The target was a DUF1934 domain-containing protein from Eubacteriales, and the binder was a minibinder of 81 residues.

Target sequence: MEENVKISIVGMQESADGDAVEMITTGQYREKDGKLYLSYIDNLLDTENPVKTLIKADGDLVSIIRYGQKNTHLLFEKGVSHIVPYETPFGYMEVISHTQDVSLTPLEGGFDLKIDYQIELNRSDLGRNQLHVVAVPLKKDGSV

Starting binder sequence: SPERDRLLLRLARAAFARFVLIAAPQELDKQIARFLERHPGIGFGDLTADDYDEIFAAVLRVALEKSEESGSPQKVRVRVR

Computed backbone of the complex, before any changes:
Amino acid sequence: MEENVKISIVGMQESADGDAVEMITTGQYREKDGKLYLSYIDNLLDTENPVKTLIKADGDLVSIIRYGQKNTHLLFEKGVSHIVPYETPFGYMEVISHTQDVSLTPLEGGFDLKIDYQIELNRSDLGRNQLHVVAVPLKKDGSV
Amino acid sequence: SPERDRLLLRLARAAFARFVLIAAPQELDKQIARFLERHPGIGFGDLTADDYDEIFAAVLRVALEKSEESGSPQKVRVRVR
Repeated sequence: MEENVKISIVGMQESADGDAVEMITTGQYREKDGKLYLSYIDNLLDTENPVKTLIKADGDLVSIIRYGQKNTHLLFEKGVSHIVPYETPFGYMEVISHTQDVSLTPLEGGFDLKIDYQIELNRSDLGRNQLHVVAVPLKKDGSV
Repeated sequence: SPERDRLLLRLARAAFARFVLIAAPQELDKQIARFLERHPGIGFGDLTADDYDEIFAAVLRVALEKSEESGSPQKVRVRVR
């Protein structure tokens, strides 16, 4: 079953009072074979070359996959480090993510996902961050 | 403004969130190019964490500007505590 959802994505440093960046968009939510899927189109910065983002949650194993002119695959699992090569016209960035925690709470027609992680970029520590994704239905399905 | 620039730099430390929240691969590549043009003594392989913070803050600035333009179905904003 696929539903239209409102998506809030908040990124911030892991401090208790840190400022944050929020993106609000719409997309599609689906459950299949015990897994949760959330997808949306990123075309804010380039309407001619949109990027499709897929967030797949298999329990507390979360993949964030972007499809476009470049494809990337981020994997988050508590206690796991993941190396993501990122190619640019100027050379290669080695991105390493270290996942401290993944918290997934299923909702009716969506989910609430928190990922606490640390990033290294070309061996430089960029610090600890939290990604908070909330997806909720855009319209009632008439179940009441 | 200097206050806004400091705020954007603080938020750039959530660098990977930028790839998820506001990432457009072309805009990141563009901002890397502009940074290198402004700092001709720095090569791509010599970029530091602080340099990447400036680059990601520039991407965020563009995303905020685009979000304020009419007709965008996506909204990007900064929350201040």

The site was a broad face of target strands with the loops beside them. Its middle was greasy, with V21, M23, L74, V95 and L121 among the exposed side chains. One end was acidic, around D17, D19 and E22, and an aromatic patch lay near Y86, F90 and Y92. The starting binder set three helices over this face and ran a C-terminal strand alongside the target strand that holds A20, E22 and I24. Each mutant was built on the best design so far, called the template here. The poses and the gains or losses in binding all came from a structure prediction model's confidence in the interface; nothing was measured.

The first mutant was V20H/L21W, two replacements near the end of helix 1. No real change in affinity was predicted, and the template stayed. Neither old side chain had a firm hold on the target: V20 had no lasting contact and L21 only grazed L131. H20 settled on the target's L74 and W21 on its Y86, but R81 of the binder lost its contact with D17. The added aromatic contacts apparently counted for little.

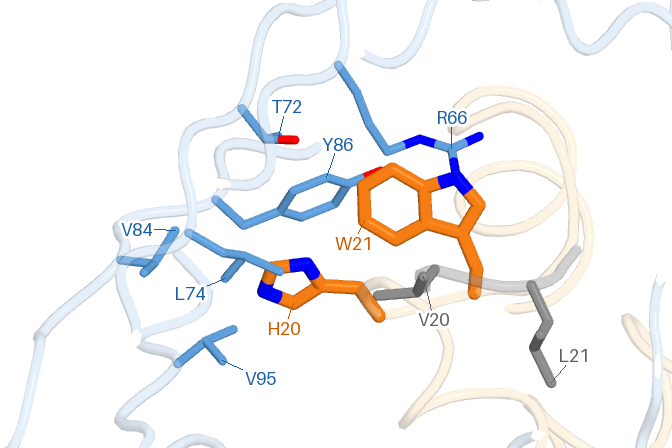
V20H/L21W with the old binder laid over the new pose, old side chains gray, new ones orange and target residues blue, including L74, Y86 and V95. Each close-up shows one of several predicted models, with close polar atoms joined by dashes; the text goes by what most predictions agree on, which may be fewer bonds.

A15R/D53E came next, one replacement on helix 1 and one on helix 3. The pair was expected to reduce affinity, so the template was kept. Residue 53 had no steady target contact as either acid. R15 reached the target's Q13, where A15 had touched nothing, but the neighboring R13 lost Q13 and A14 lost M12. The long arginine probably gained its contact at its neighbors' expense.

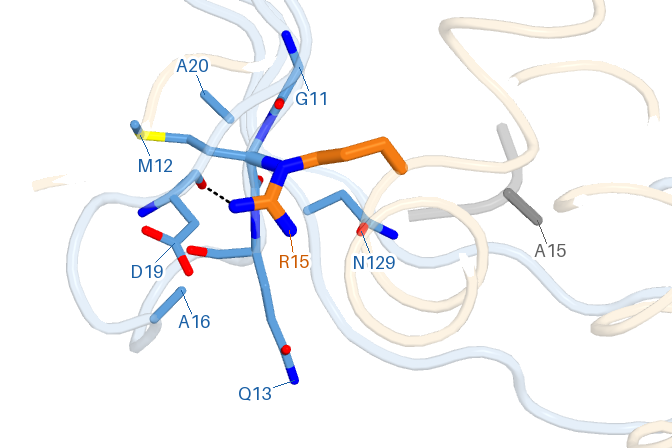
A15R with the old binder laid over the new pose, near the target's Q13, M12 and D19.

F44L/S67L changed a loop residue and a helix 3 residue. The modelled interaction got much weaker, and the template was unchanged. F44 had lain against the target's F90, G91, Y92 and M93; L44 kept all but Y92. L67 gained a contact with the target's L44, which S67 had only brushed. Leucine has no aromatic ring to offer F90 and Y92, which may be part of the cost, though the two replacements were not separated.

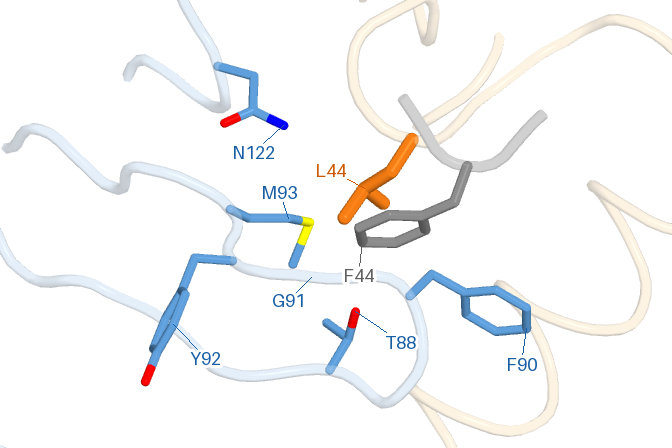
F44L beside the target's F90, G91, Y92 and M93.

In A14F/A24K, a small helix 1 residue and a small loop residue both became large. This mutant was expected to hurt binding, and the template stood. On paper it gained contacts: F14 kept the target's G11 and M12 and added Q13 and N129, while K24 reached D46, N49 and V51 besides L45. The contact list does not explain the loss.

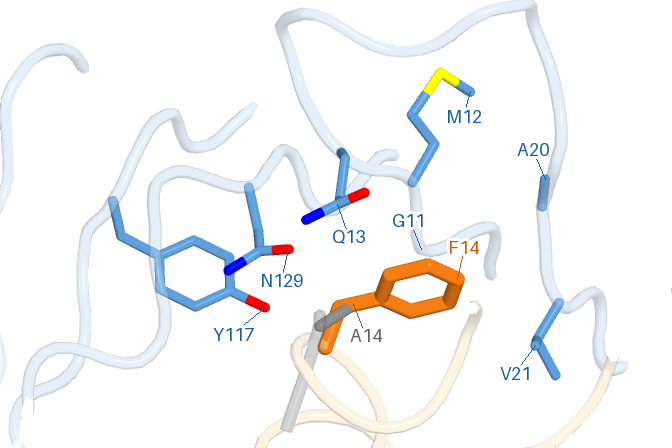
A14F near the target's G11, M12, Q13 and N129.

R18L/A23S replaced a charged residue late in helix 1 and a small one in the loop after it. The modelled interaction got stronger, and this mutant became the template. R18 had barely met the target's V21, whereas L18 packed against both I9 and V21. S23 hydrogen-bonded to Y40 and touched M23, where A23 had made only weak contacts. An uncharged side chain probably suited that greasy surface better than arginine, but the share of each replacement is unknown.

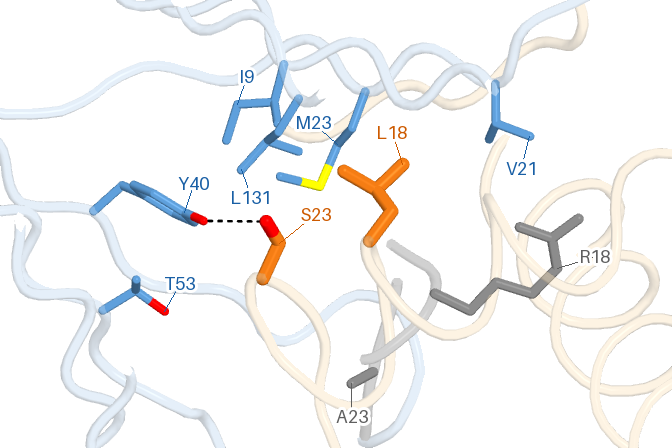
A23S and R18L with the old binder laid over the new pose, near the target's I9, V21, M23 and Y40.

P25I/S67F altered the start of helix 2 and revisited position 67. It was expected to reduce affinity sharply, so the template remained. P25 had touched the target's D42 and L45; I25 moved to K70 and Y86, and its backbone hydrogen-bonded to Y86. F67 packed on the target's L44. Both new residues had partners, so the contacts leave the size of the drop unexplained.

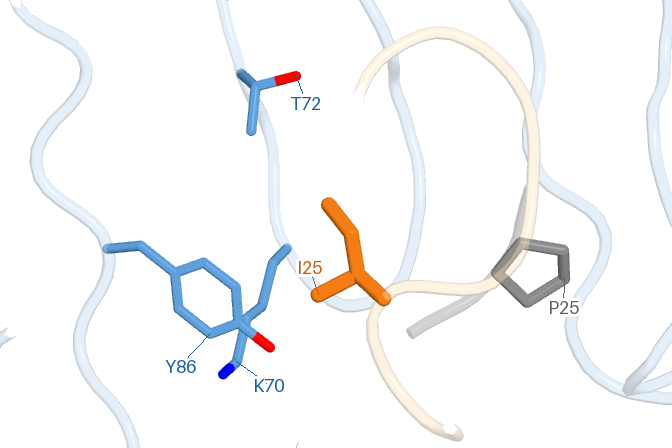
P25I with the old binder laid over the new pose, near the target's K70, T72 and Y86.

A24D/F44L/Y52L made three replacements, in two loops and on helix 3. The modelled interaction got weaker, and the template held. D24 sat close to the target's D46, a pairing of like charges. L44 still covered F90, G91 and Y92, and gained M93. L52 kept L121 but lost the contact with M93 that Y52 had made. Like-charge repulsion at position 24 is a plausible part of the cost.

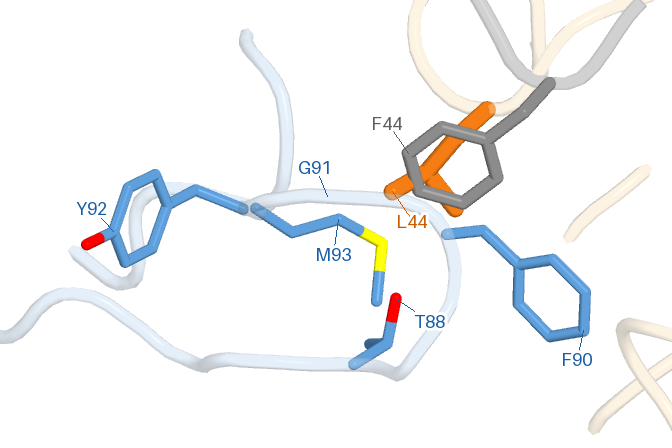
F44L beside the target's T88, F90, G91, Y92 and M93.

Y52L/L60A/V76L touched helix 3 twice and the binder's strand once. It was expected to hurt binding badly, and the template was not replaced. L52 again lost M93 while keeping L121. L60 had packed on the target's V21, but A60 reached nothing. V76 had met M23 and L44, and L76 kept only M23. The likely reason is lost hydrophobic contact at all three positions.

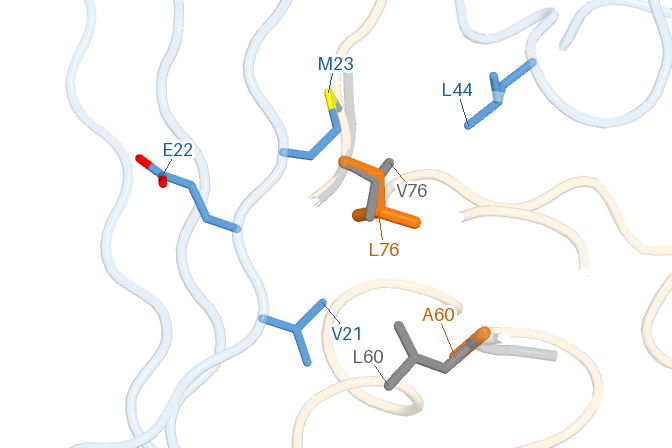
V76L and L60A near the target's V21, M23 and L44.

R10W/L11I changed two neighbors near the start of helix 1. The modelled interaction got much weaker, and the template stayed as it was. R10 had formed a salt bridge with the target's D19, which W10 hardly touched. L11 had packed on D19, A20 and V21, and I11 kept only D19. Tryptophan carries no charge to answer the aspartate, a probable share of the loss.

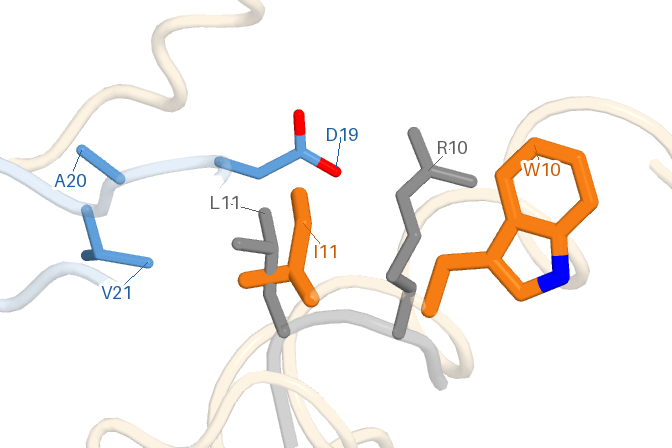
L11I and R10W near the target's D19, A20 and V21.

Q26E/A63L paired a helix 2 replacement with one on helix 3. Predicted affinity was essentially level, so the template was retained. Q26 had hydrogen-bonded to the target's Y86 and packed on K70. E26 instead made a salt bridge with R66 and a hydrogen bond to the backbone of K70, while L63 packed on L45. One set of polar contacts seems to have stood in for another.

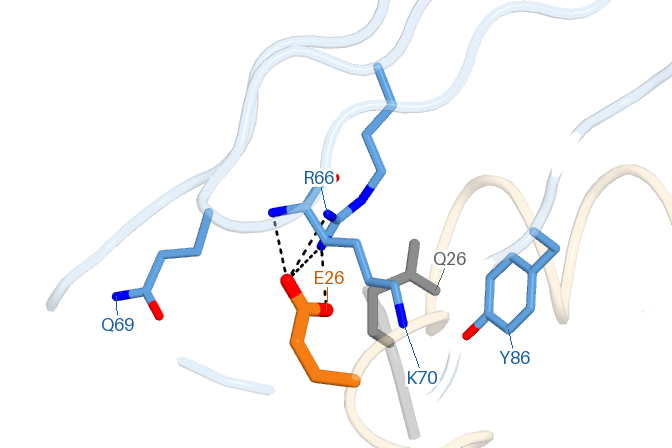
Q26E near the target's R66, Q69, K70 and Y86.

Q26S/Q74L returned to position 26 and changed the loop leading into the binder's strand. The pair was expected to reduce affinity, and the template was kept. S26 was too short to keep the contacts with K70 and Y86. Q74 had packed on T25, D42 and L44 and hydrogen-bonded to the backbone of L44; L74 packed on V21, M23 and L44 but lost that bond. Leucine's side chain cannot hydrogen-bond, which probably mattered.

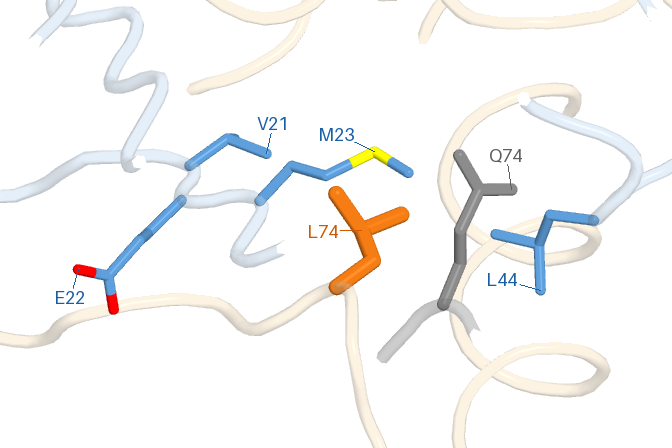
Q74L with the old binder laid over the new pose, near the target's V21, M23 and L44.

A24F/Y52R was another mutant at two positions already tried. The modelled interaction got weaker, leaving the template in place. F24 packed on the target's L45. Y52 had covered M93 and L121, while R52 only grazed L121 and S124. A charged side chain was probably a poor substitute for tyrosine against those two hydrophobic residues.

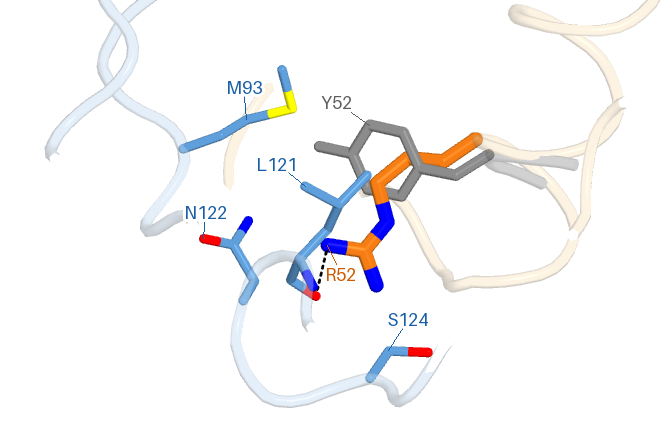
Y52R near the target's M93, L121, N122 and S124.

V20Y/I32L replaced one residue on helix 1 and one on helix 2. No meaningful change in binding was predicted, and the template stayed. Y20 kept its backbone hydrogen bond to the target's R66 and its contact with Y86, and added V95. L32 held on to F90 and added T88. Meanwhile F16 and L21 of the binder both lost V95, so the gains may simply have been offset.

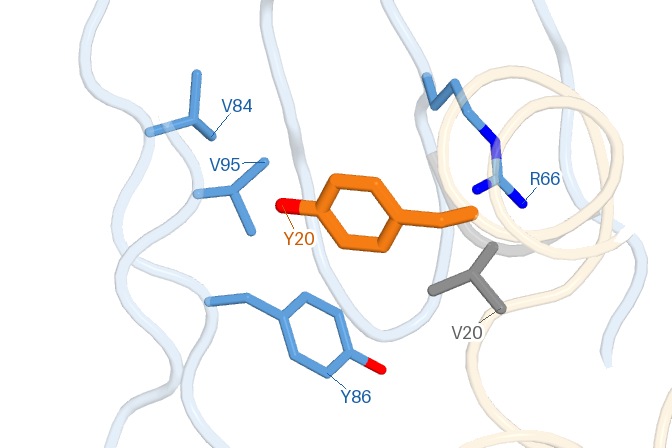
V20Y near the target's R66, V84, Y86 and V95.

A14S/D29Y/R81N spread three replacements over helix 1, helix 2 and the C-terminal end. The mutant was expected to enhance affinity and became the new template. S14 gave up G11 but kept M12 and hydrogen-bonded to the backbone of Q13. Y29 exchanged D29's salt bridge with K70 for a hydrogen bond to the backbone of E87 and packing on T88 and P89. N81 kept D17 and the backbone bond to D19, and its side chain bonded to the backbone of D17. The new polar contacts may have helped, but no single replacement can take the credit.

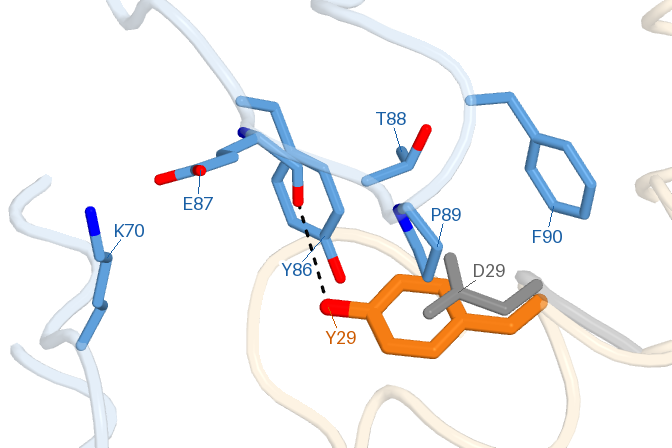
D29Y near the target's K70, E87, T88 and P89.

S14R/V20L/Q74L went back to three positions seen before. It was expected to hurt, so the template was unchanged. R14 gathered many contacts, including a salt bridge with the target's D17. L20's backbone bonded to R66 instead of Y86. L74 packed on several residues, M23 and L44 among them, but lost Q74's hydrogen bonds to the backbone of I41, N43 and L44. That loss is the likeliest cost, and R14's extra contacts did not make up for it.

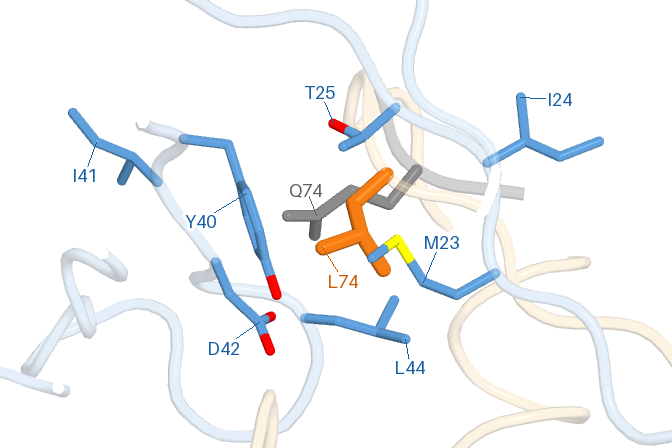
Q74L near the target's M23, T25, I41, D42 and L44.

A17V/P73D joined a helix 1 replacement to one in the loop before the strand. The modelled interaction got stronger, and the mutant became the template. A17 had only brushed the target's Y117 and L131, while V17 packed on both. P73 had made weak contacts, and D73 hydrogen-bonded to N43. A slightly larger hydrophobic side chain and a new polar partner both look favorable, though they were not tested apart.

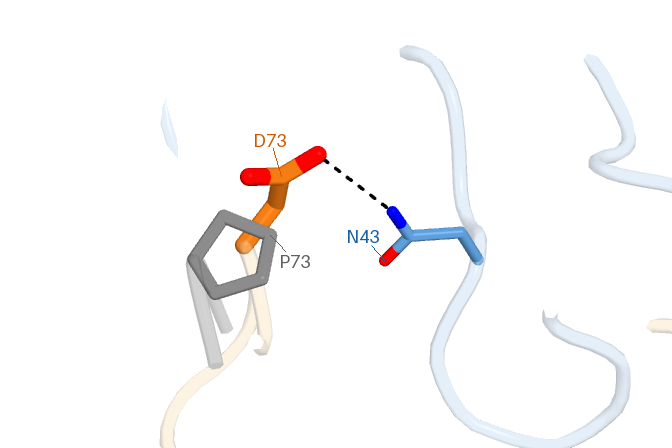
P73D beside the target's N43.

K75H/R79K changed two residues of the binder's strand. Predicted affinity held steady, and the template was kept. The backbone pairing survived, residue 75 with the target's I24 and residue 79 with A20. K79 lost R79's salt bridge with E22, but R77 still made one, which may explain why the loss was tolerated.

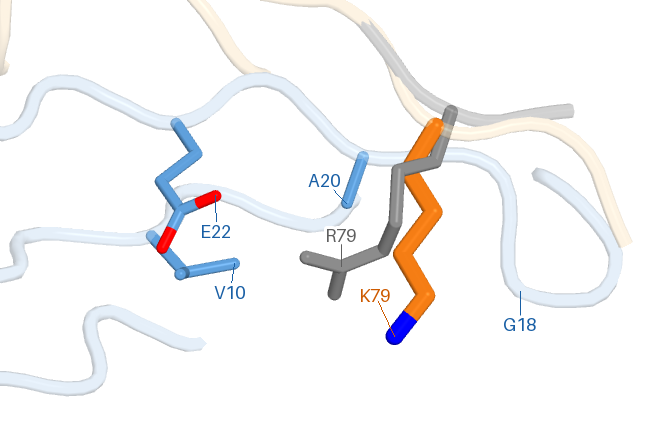
R79K near the target's A20 and E22.

R13A/F16Y/Q74K made two replacements on helix 1 and one in the loop before the strand. It was expected to reduce affinity greatly, and the template stood. A13 lost R13's hydrogen bond to the backbone of L126 and its firm packing there and on Q13. Y16 left V95 and I119 for V21. K74 bonded to N43 but lost the rest of Q74's network. Lost polar contacts at 13 and 74 probably contributed.

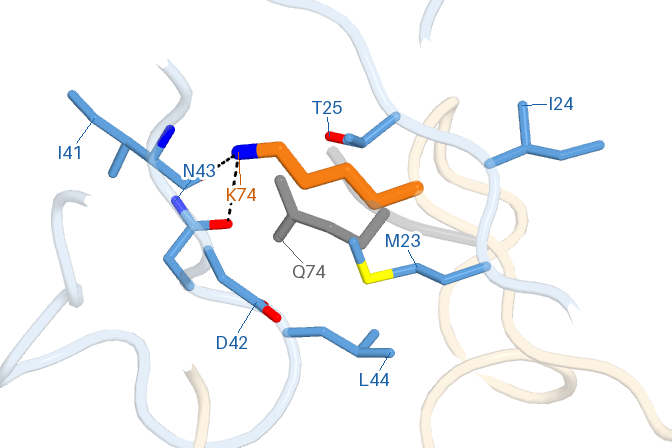
Q74K near the target's T25, I41, D42, N43 and L44.

The best design was therefore the mutant that introduced A17V/P73D, carrying R18L/A23S and A14S/D29Y/R81N as well. Its modelled interaction was far stronger than the starting binder's.

Final binder sequence: SPERDRLLLRLARSAFVLFVLISAPQELYKQIARFLERHPGIGFGDLTADDYDEIFAAVLRVALEKSEESGSDQKVRVRVN

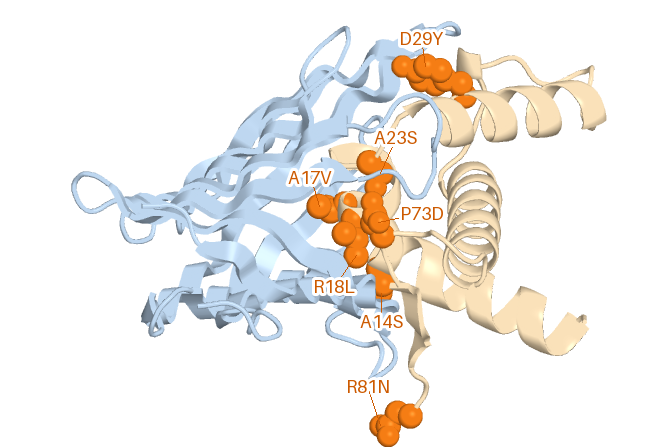
The whole final complex, with the target pale blue, the binder pale orange, and the side chains that differ from the start shown as orange spheres.

Taken together, the predictions favor a binder that meets this target's greasy strands with hydrophobic side chains along helix 1. L11, F16, V17 and L18 fill that role, with L60 on helix 3 adding to the cover over V21. At the acidic end they favor R10 facing D19, and arginine on the strand facing E22, though R79 could become lysine while R77 stayed. Beside the aromatic patch, F44 is best left aromatic, since leucine appeared only in weaker mutants. Y52 is best kept too, as neither leucine nor arginine held M93.

Position 74 wants a side chain that can hydrogen-bond to the backbone of the target's 41 to 44 stretch. Glutamine did this, and mutants with leucine or lysine there all fared worse. At position 14, small serine came with a gain, while phenylalanine and arginine came with losses despite more contacts. Position 24 looks best left as alanine, and position 20 tolerated histidine or tyrosine. Nearly all of these replacements were made in company, so each lesson is a lean rather than a proof. The habit to avoid is counting contacts alone: several mutants gained them and were still predicted to bind less well.